The target is an RNA-binding protein from a Flavobacteriaceae bacterium.

Target sequence: MSKRKFDIQKLSEVITEFSNQKQINPGLYNVRISEIWKNTMGKNILAYTEKVSLKKDKLYVKIKSSALKEELRFGESKITKLLNENIGSNSIKQIVFY

Starting nanobody, numbered sequentially along the chain: QVQLQESGGGLVQAGGSLRLSCAASGRTSDISASGWFRQAPGKEREFVAAVVVITGRAYYADSVKGRFTISRDNAKNTVFLQMNSLKPEDTAVYYCAGGETVLGVRRESKWNYWGKGTQVTVSS

Predicted starting complex, target first:
Amino acid sequence: MSKRKFDIQKLSEVITEFSNQKQINPGLYNVRISEIWKNTMGKNILAYTEKVSLKKDKLYVKIKSSALKEELRFGESKITKLLNENIGSNSIKQIVFY
Amino acid sequence: QVQLQESGGGLVQAGGSLRLSCAASGRTSDISASGWFRQAPGKEREFVAAVVVITGRAYYADSVKGRFTISRDNAKNTVFLQMNSLKPEDTAVYYCAGGETVLGVRRESKWNYWGKGTQVTVSS
């Protein structure tokens, strides 16, 4: 079997499996949400991110910089939209920065 | 590396408008903030405006608030500065800047990449 079937055409299938795993294994789902955060927000914001956890429809993100928290709160709507696009569903309705 | 190229400078009468553009090329994924600084003859380069890429939040120097608008087209890696109600004291070389951090955007030292500048001259 070719690795090519995981390269381009499998992204939506990976996201679908990711969502299904939420219902079966919540701990593994949170690990995959952390990867979505990393890939969406980039390394500069990731360097200040201590924890990412999705509980129901709220994404809890611990940020170790008060200045960055205020910056990210300002853009919550845009960040939520970007995260949901990369997830492939409207799983997140609100982000809580603490 | 990142290369920045400004355009849109020129001569305009007081009260007029100009729109500056800055196209980014190269490793543009390193850019977390885009900004504009300016330097008048005999003066230090000063902050004008900045926009944070991921949030879209804009920052302005007090002297340009309400008159200038910064915006960014993320798909084209291009930042714009719309300058309205121009005054003679806005005369300067305007520099596009790209930064790898979103913190301290008003400080010149936080910016990693710089364009060559474009002249804006506002006549009385």

All structures and binding outcomes here are computed, and none has been checked by experiment.

## Mutant 1: S32T/T55W/Y59H

In the starting nanobody, the initial reference, CDR1 Ser32 grazes target Asn44. In CDR2, Thr55 and Tyr59 both hydrogen-bond to target Glu71, and Thr55 packs against Glu71, Leu72 and Gly75.

Versus the reference, S32T/T55W/Y59H is predicted to be the weaker binder. It has no reliable modelled placement. Tryptophan may be too large for the threonine's site, but none of the mutations is tested alone.

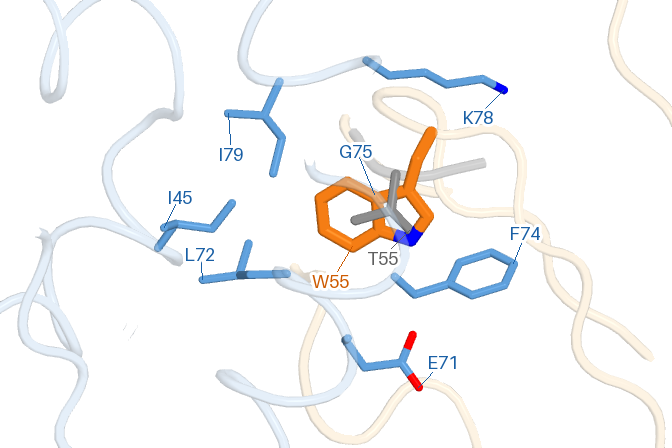
T55W near target Glu71, Leu72 and Gly75, with the old side chain gray, the new one orange and target residues blue. The close-ups each come from a single predicted structure, whose polar contacts are dashed; the text counts only contacts that most of the models share.

## Mutant 2: I54P

Binder Ile54, in CDR2, rests against the hydrophobic target residues Met41 and Leu82.

Carrying I54P, the binder is predicted to attach far less firmly, and its position on the target becomes uncertain. Proline shortens the side chain's reach and constrains the backbone, so it may distort the loop as well as losing packing.

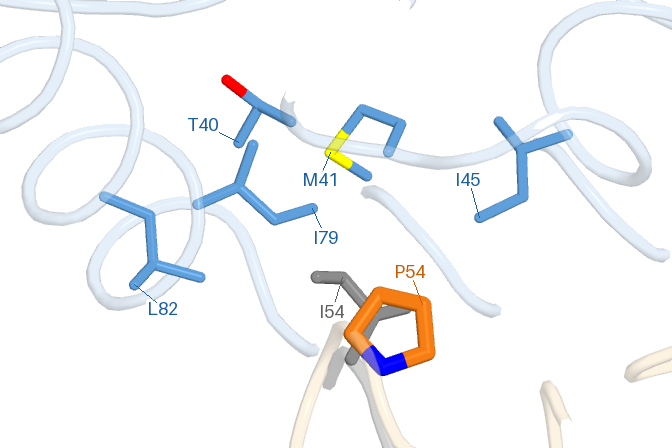
I54P near target Met41, Ile45 and Leu82.

## Mutant 3: R57H

Binder Arg57, also in CDR2, forms a salt bridge with target Glu71 and packs against Glu71 and Phe74.

R57H is predicted to stabilize the complex and becomes the reference. His57 keeps the packing and trades the salt bridge for a hydrogen bond to Glu71. A compact ring may fit beside Phe74 better than a long, flexible arginine while still offering the carboxylate a polar partner.

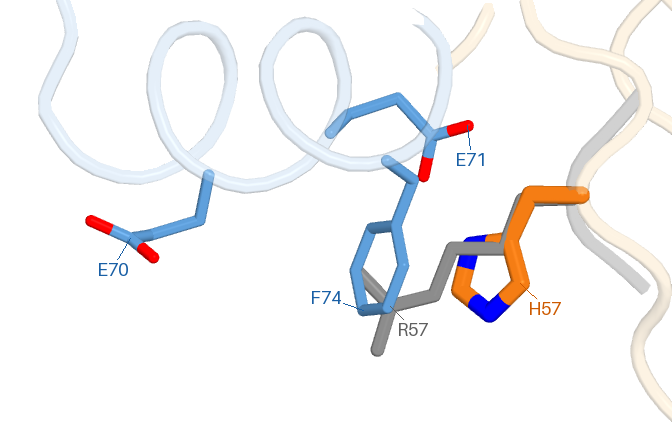
R57H beside target Glu71 and Phe74.

## Mutant 4: I54V/H57R

In the new reference, Ile54 packs against target Met41, and His57 touches Phe74 and hydrogen-bonds to Glu71.

The I54V/H57R variant is predicted to be a weaker binder than the reference. Val54 contacts target Met41 and Ile45, while Arg57 restores the salt bridge. Undoing the favorable histidine could account for the loss, so the valine's own effect is unresolved.

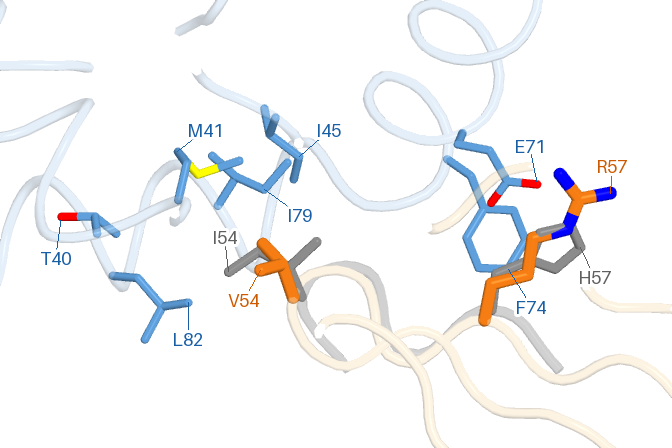
I54V/H57R with target Met41, Ile45, Glu71 and Phe74.

## Mutant 5: Y59K

Binder Tyr59 hydrogen-bonds to target Glu71.

With Y59K, the nanobody is expected to attach about as firmly as before, and the reference keeps its tyrosine. Lys59 forms a salt bridge with Glu71. The charge pair may only repay the lost hydrogen bond and the cost of taking lysine partly out of water.

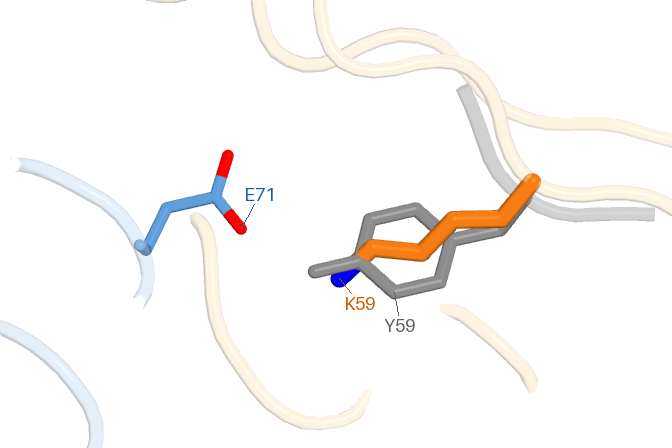
Y59K beside target Glu71.

## Mutant 6: G56D/V102L

Gly56 in CDR2 makes only glancing contact with target Lys78, as does Val102 in CDR3 with target Leu68.

The predicted outcome of G56D/V102L is a more stable complex, and both mutations enter the reference. Asp56 packs against Lys78 and forms a salt bridge with it, while Leu102 reaches target Ile45, Leu68 and Glu71. Binder Thr55 loses target Leu72, and His57 loses Glu71. The new charge pair or the added packing could outweigh those losses, but their shares cannot be separated.

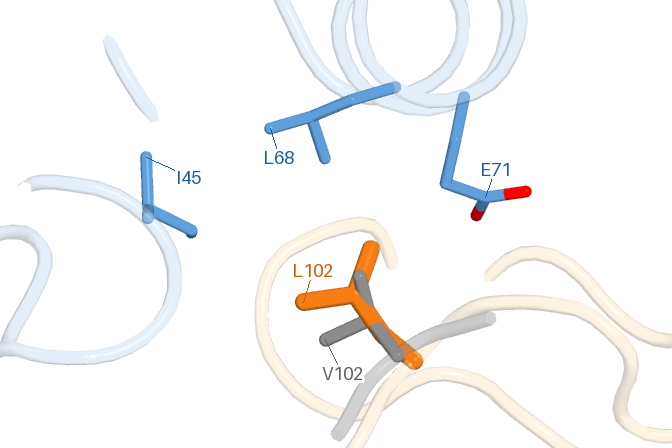
V102L among target Ile45, Leu68 and Glu71.

## Mutant 7: D30E/A58L/Y59K

Neither Asp30 in CDR1 nor Ala58 in CDR2 has a lasting contact with the target. Tyr59 packs against target Glu71 and hydrogen-bonds to it.

Against the reference, D30E/A58L/Y59K is computed to be the stronger binder, and all three mutations are carried forward. Lys59 forms a salt bridge with Glu71, and His57 regains its hydrogen bond and packing there. Glu30 and Leu58 stay off the target. Y59K alone was neutral in an earlier background, so the gain may depend on its new neighbors or on an indirect adjustment of CDR2.

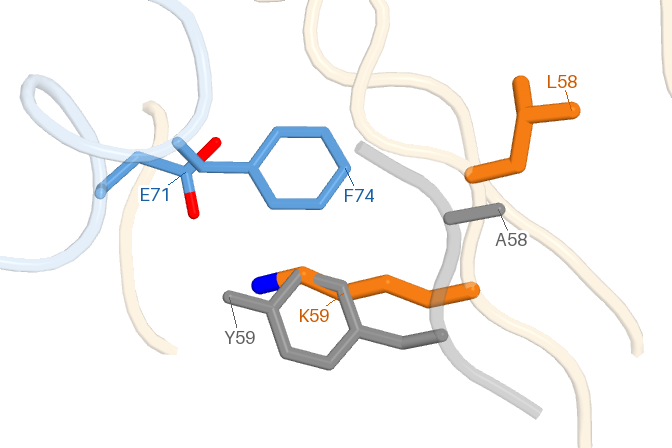
Y59K and A58L near target Glu71 and Phe74.

## Mutant 8: L102V/W111Y

Binder Leu102 now packs only against target Ile45. Trp111, further along CDR3, has no steady partner on the target.

Carrying L102V/W111Y, the binder is predicted to hold more firmly, and this mutant becomes the reference. Val102 touches both Ile45 and Leu68, while Tyr111 remains out of contact. Valine may sit better in this background, or tyrosine may influence the loop's shape. Either way, the earlier gain does not establish a preference for leucine.

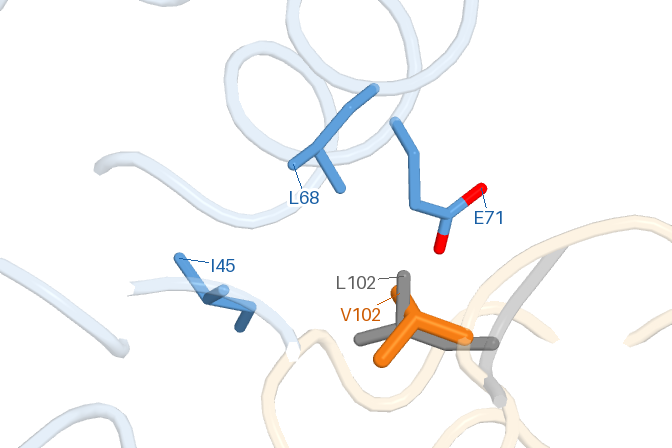
L102V among target Ile45, Leu68 and Glu71.

## Mutant 9: S32G/D56E

Binder Ser32 brushes target Asn44, and Asp56 packs against target Lys78 in a salt bridge.

S32G/D56E leaves the predicted stability about unchanged and is not adopted. Gly32 makes no regular contact, and Glu56 reproduces the aspartate's interactions. The flexible lysine can probably accommodate either length of acidic side chain.

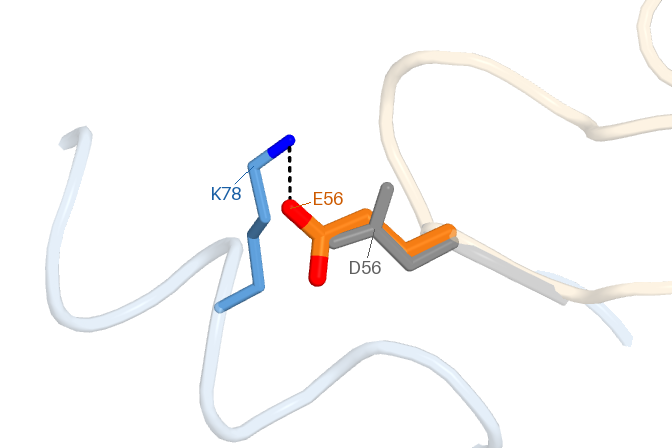
D56E beside target Lys78.

## Mutant 10: V52R

Binder Val52, in CDR2, packs against target Glu71.

Compared with the reference, V52R is expected to be a far weaker binder. Arg52 keeps that packing and adds a salt bridge to Glu71, but binder Val102 loses target Ile45. With His57 and Lys59 already around the glutamate, a bulky cation may crowd the site and disturb nearby packing.

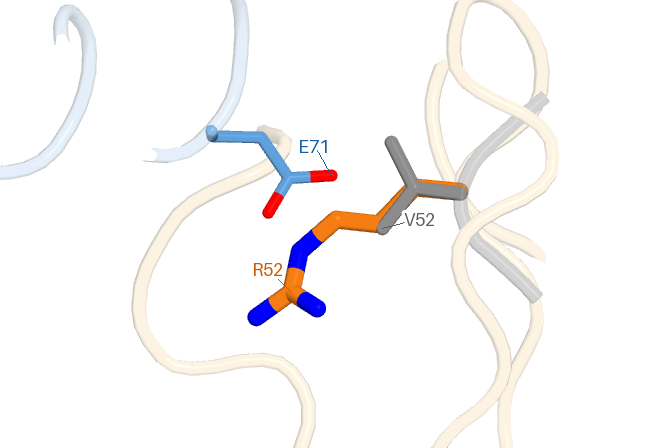
V52R beside target Glu71.

## Mutant 11: H57R/Y111W

Binder His57 hydrogen-bonds to target Glu71 and packs against it and Phe74. Tyr111 lies off the interface.

With both reverted by H57R/Y111W, the nanobody is expected to attach much less firmly. Arg57 keeps the packing and forms a salt bridge, while Trp111 gains no contact. The result agrees with the earlier preference for histidine, although position 111 may contribute, and the contacts do not explain so large a drop.

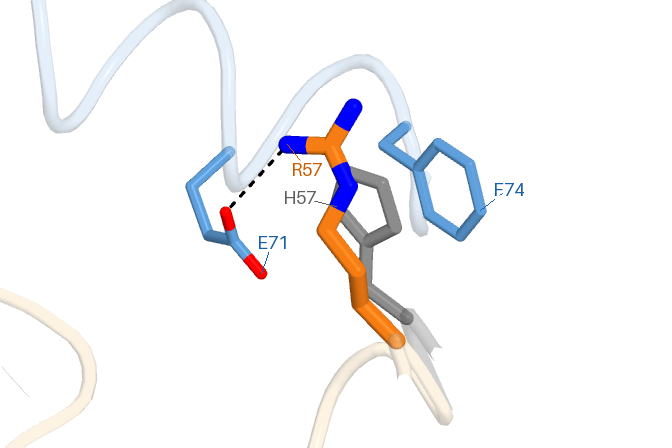
H57R beside target Glu71 and Phe74.

## Mutant 12: S29P

Binder Ser29 sits in CDR1 with no persistent target contact.

The modelled complex is about as stable with S29P as without it, so serine stays. Pro29 does not engage the target either, and this part of the loop apparently tolerates a stiffer backbone.

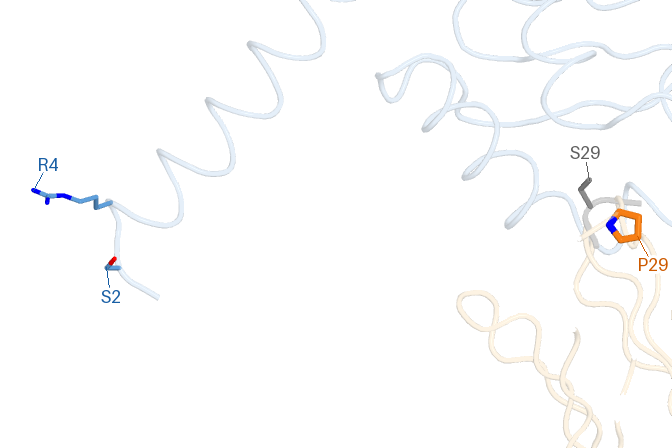
S29P with target Ser2 and Arg4.

## Mutant 13: S29N

The same non-contacting binder serine is changed to asparagine.

S29N is predicted to be about as good a binder as the reference, which is retained. The new amide finds no regular partner on the target, suggesting again that this side chain has little bearing on the interface.

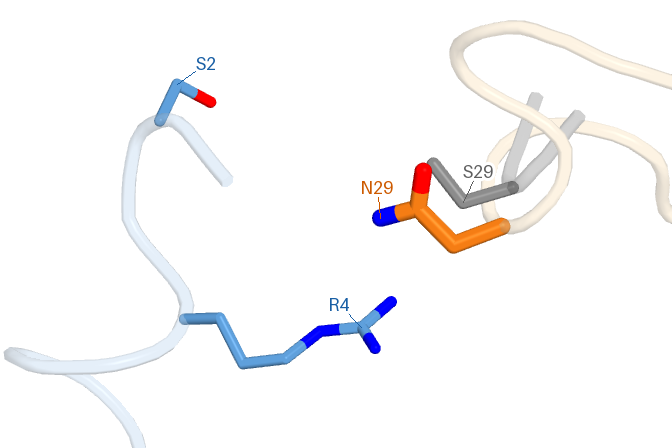
S29N with target Ser2 and Arg4.

## Mutant 14: E100Q

Binder Glu100, in CDR3, makes a backbone hydrogen bond to target Asn44.

Carrying E100Q, the binder is predicted to attach with similar firmness, and glutamate is kept. Gln100 preserves the bond. Because the interaction runs through the backbone, the side chain's charge probably matters little.

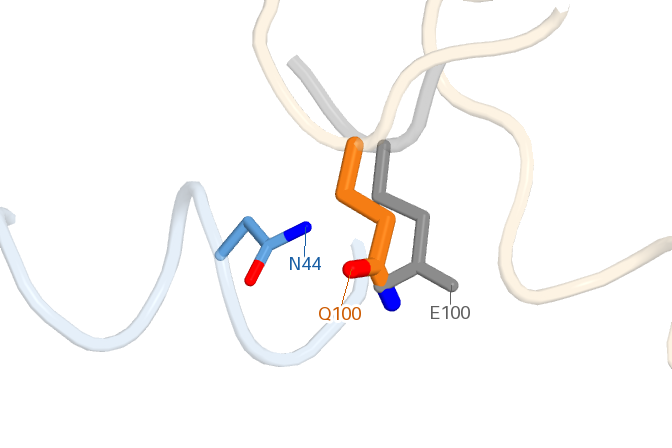
E100Q beside target Asn44.

## Mutant 15: V102G

Binder Val102 packs against target Ile45 and Leu68.

V102G is predicted to destabilize the complex severely. Gly102 makes no sustained contact, and a new contact between binder Ile54 and Ile45 does not compensate. Removing the side chain probably leaves a gap over the hydrophobic patch that valine or leucine can cover, and it may also loosen CDR3.

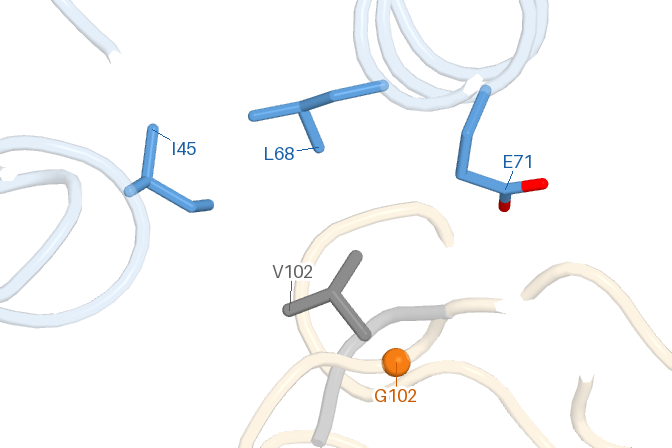
V102G near target Ile45, Leu68 and Glu71.

## Mutant 16: I54T

In the reference, binder Ile54 packs against target Met41.

The I54T variant is computed to be the weaker binder of the two. Thr54 touches target Ile45 but loses Met41. Threonine keeps isoleucine's branching, yet its shorter reach and hydroxyl group seem poorly suited to this nonpolar surface.

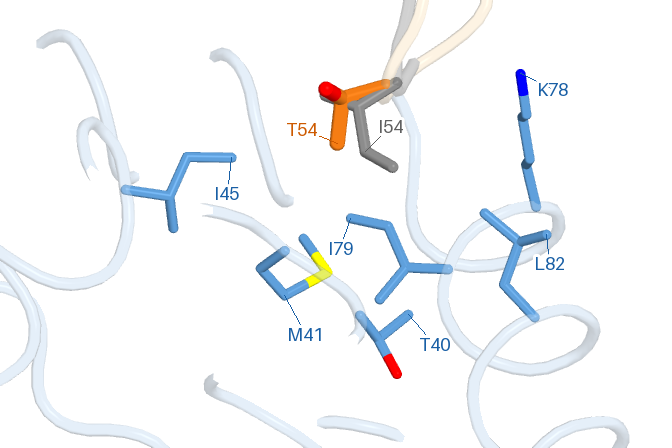
I54T near target Met41, Ile45 and Leu82.

## Mutant 17: I54F

Binder Ile54, the partner of target Met41, is now replaced by an aromatic residue.

With I54F, attachment is expected to be far less firm, even though Phe54 packs against both Met41 and Ile45. The contacts alone do not account for this. Taken with the proline and threonine results, it suggests that the site needs a particular shape as well as hydrophobicity, and that a broad ring fits poorly.

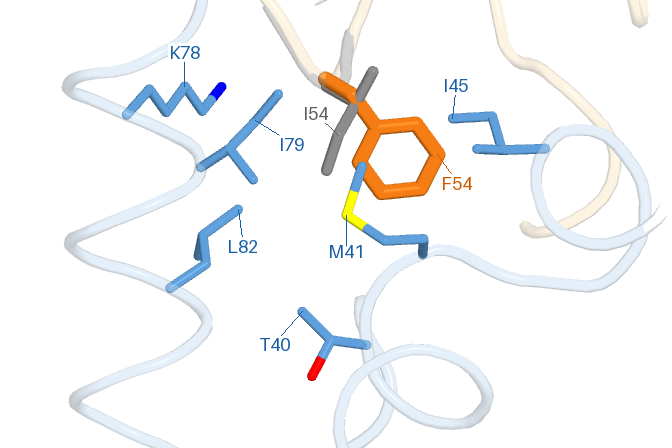
I54F near target Met41, Ile45 and Leu82.

## Mutant 18: T101S/L103Y

In CDR3, Thr101 lightly touches target Asn44, and Leu103 packs against target Ala67 and Leu68.

T101S/L103Y destabilizes the predicted complex and is set aside. Ser101 falls out of contact, while Tyr103 keeps the packing and hydrogen-bonds to target Tyr48. Binder Ser32 also gains a hydrogen bond to Asn44, and Ile54 reaches target Ile45. These additions do not explain a loss, and either mutation could be responsible.

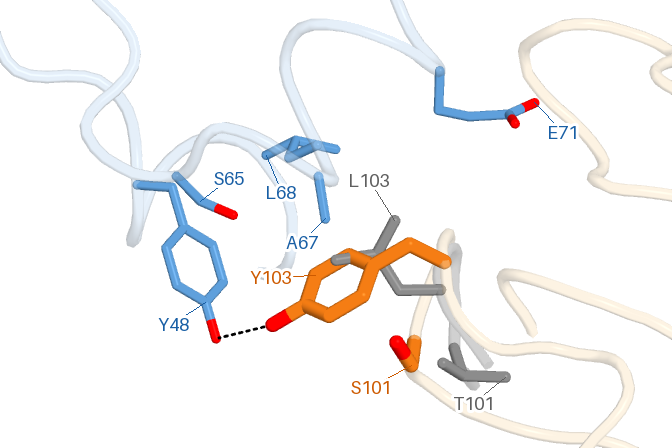
L103Y and T101S near target Tyr48, Ala67 and Leu68.

## Mutant 19: V53Q/T55Q

Binder Val53 makes a backbone hydrogen bond to target Lys78. Thr55 hydrogen-bonds to target Glu71 and packs against Glu71, Leu72 and Gly75.

Versus the reference, V53Q/T55Q is predicted to be much the weaker binder, and no dependable binding arrangement emerges. As in mutant 1, a larger residue at 55 may not fit against the helix at Gly75, though both mutants carry other mutations.

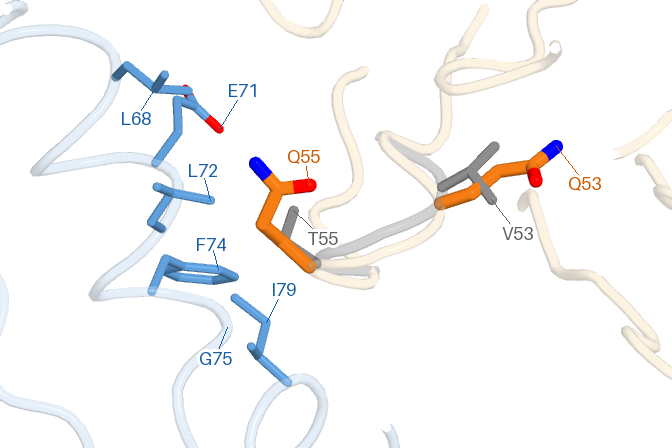
T55Q and V53Q near target Glu71, Leu72 and Gly75.

## Final design

The best design overall is mutant 8, which differs from the start by D30E/G56D/R57H/A58L/Y59K/W111Y. It is predicted to bind far better than the starting nanobody, with a confidently modelled interface.

Final sequence: QVQLQESGGGLVQAGGSLRLSCAASGRTSEISASGWFRQAPGKEREFVAAVVVITDHLKYADSVKGRFTISRDNAKNTVFLQMNSLKPEDTAVYYCAGGETVLGVRRESKYNYWGKGTQVTVSS

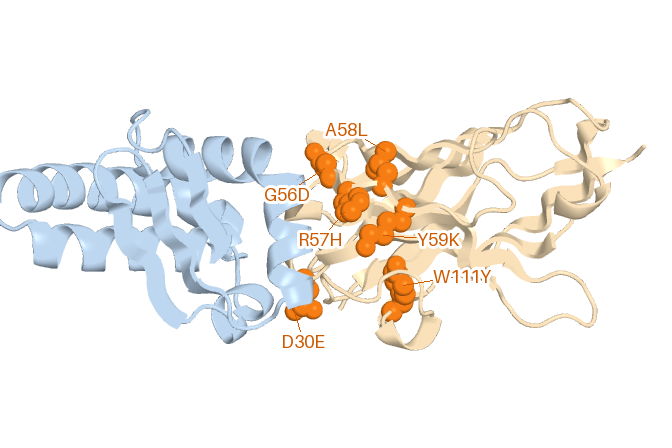
The whole final complex, with the target pale blue, the binder pale orange and side chains that differ from the start as orange spheres.

## What the target wants

The predictions favor CDR2 and CDR3 fitting closely against a mostly helical surface centered on target Glu71. Binder Val52 packs against that glutamate, Thr55 and His57 hydrogen-bond to it, and Lys59 pairs with its charge. Histidine at 57, which also rests on target Phe74, is the one gain isolated by a single mutation. Tyrosine and lysine at 59 perform alike when compared directly.

Target Lys78 takes a backbone hydrogen bond from binder Val53 and a salt bridge from position 56, where either acid appears to serve. Framework Arg72 of the binder places a like charge near that lysine, a possible liability that remains untested.

On the hydrophobic surface, the predictions favor aliphatic binder residues: Ile54 on target Met41, Val102 on Ile45 and Leu68, and Leu103 on Ala67 and Leu68, though 103 is never varied alone. Position 100 supplies a backbone bond to target Asn44 with either glutamate or glutamine, and position 29 tolerates both substitutions tried.

The predictions disfavor arginine at 52 or 57, proline, threonine or phenylalanine at 54, glycine at 102 and, less certainly, larger residues at 55. An extra salt bridge or hydrogen bond often fails to improve predicted binding here, and side-chain fit appears to matter more.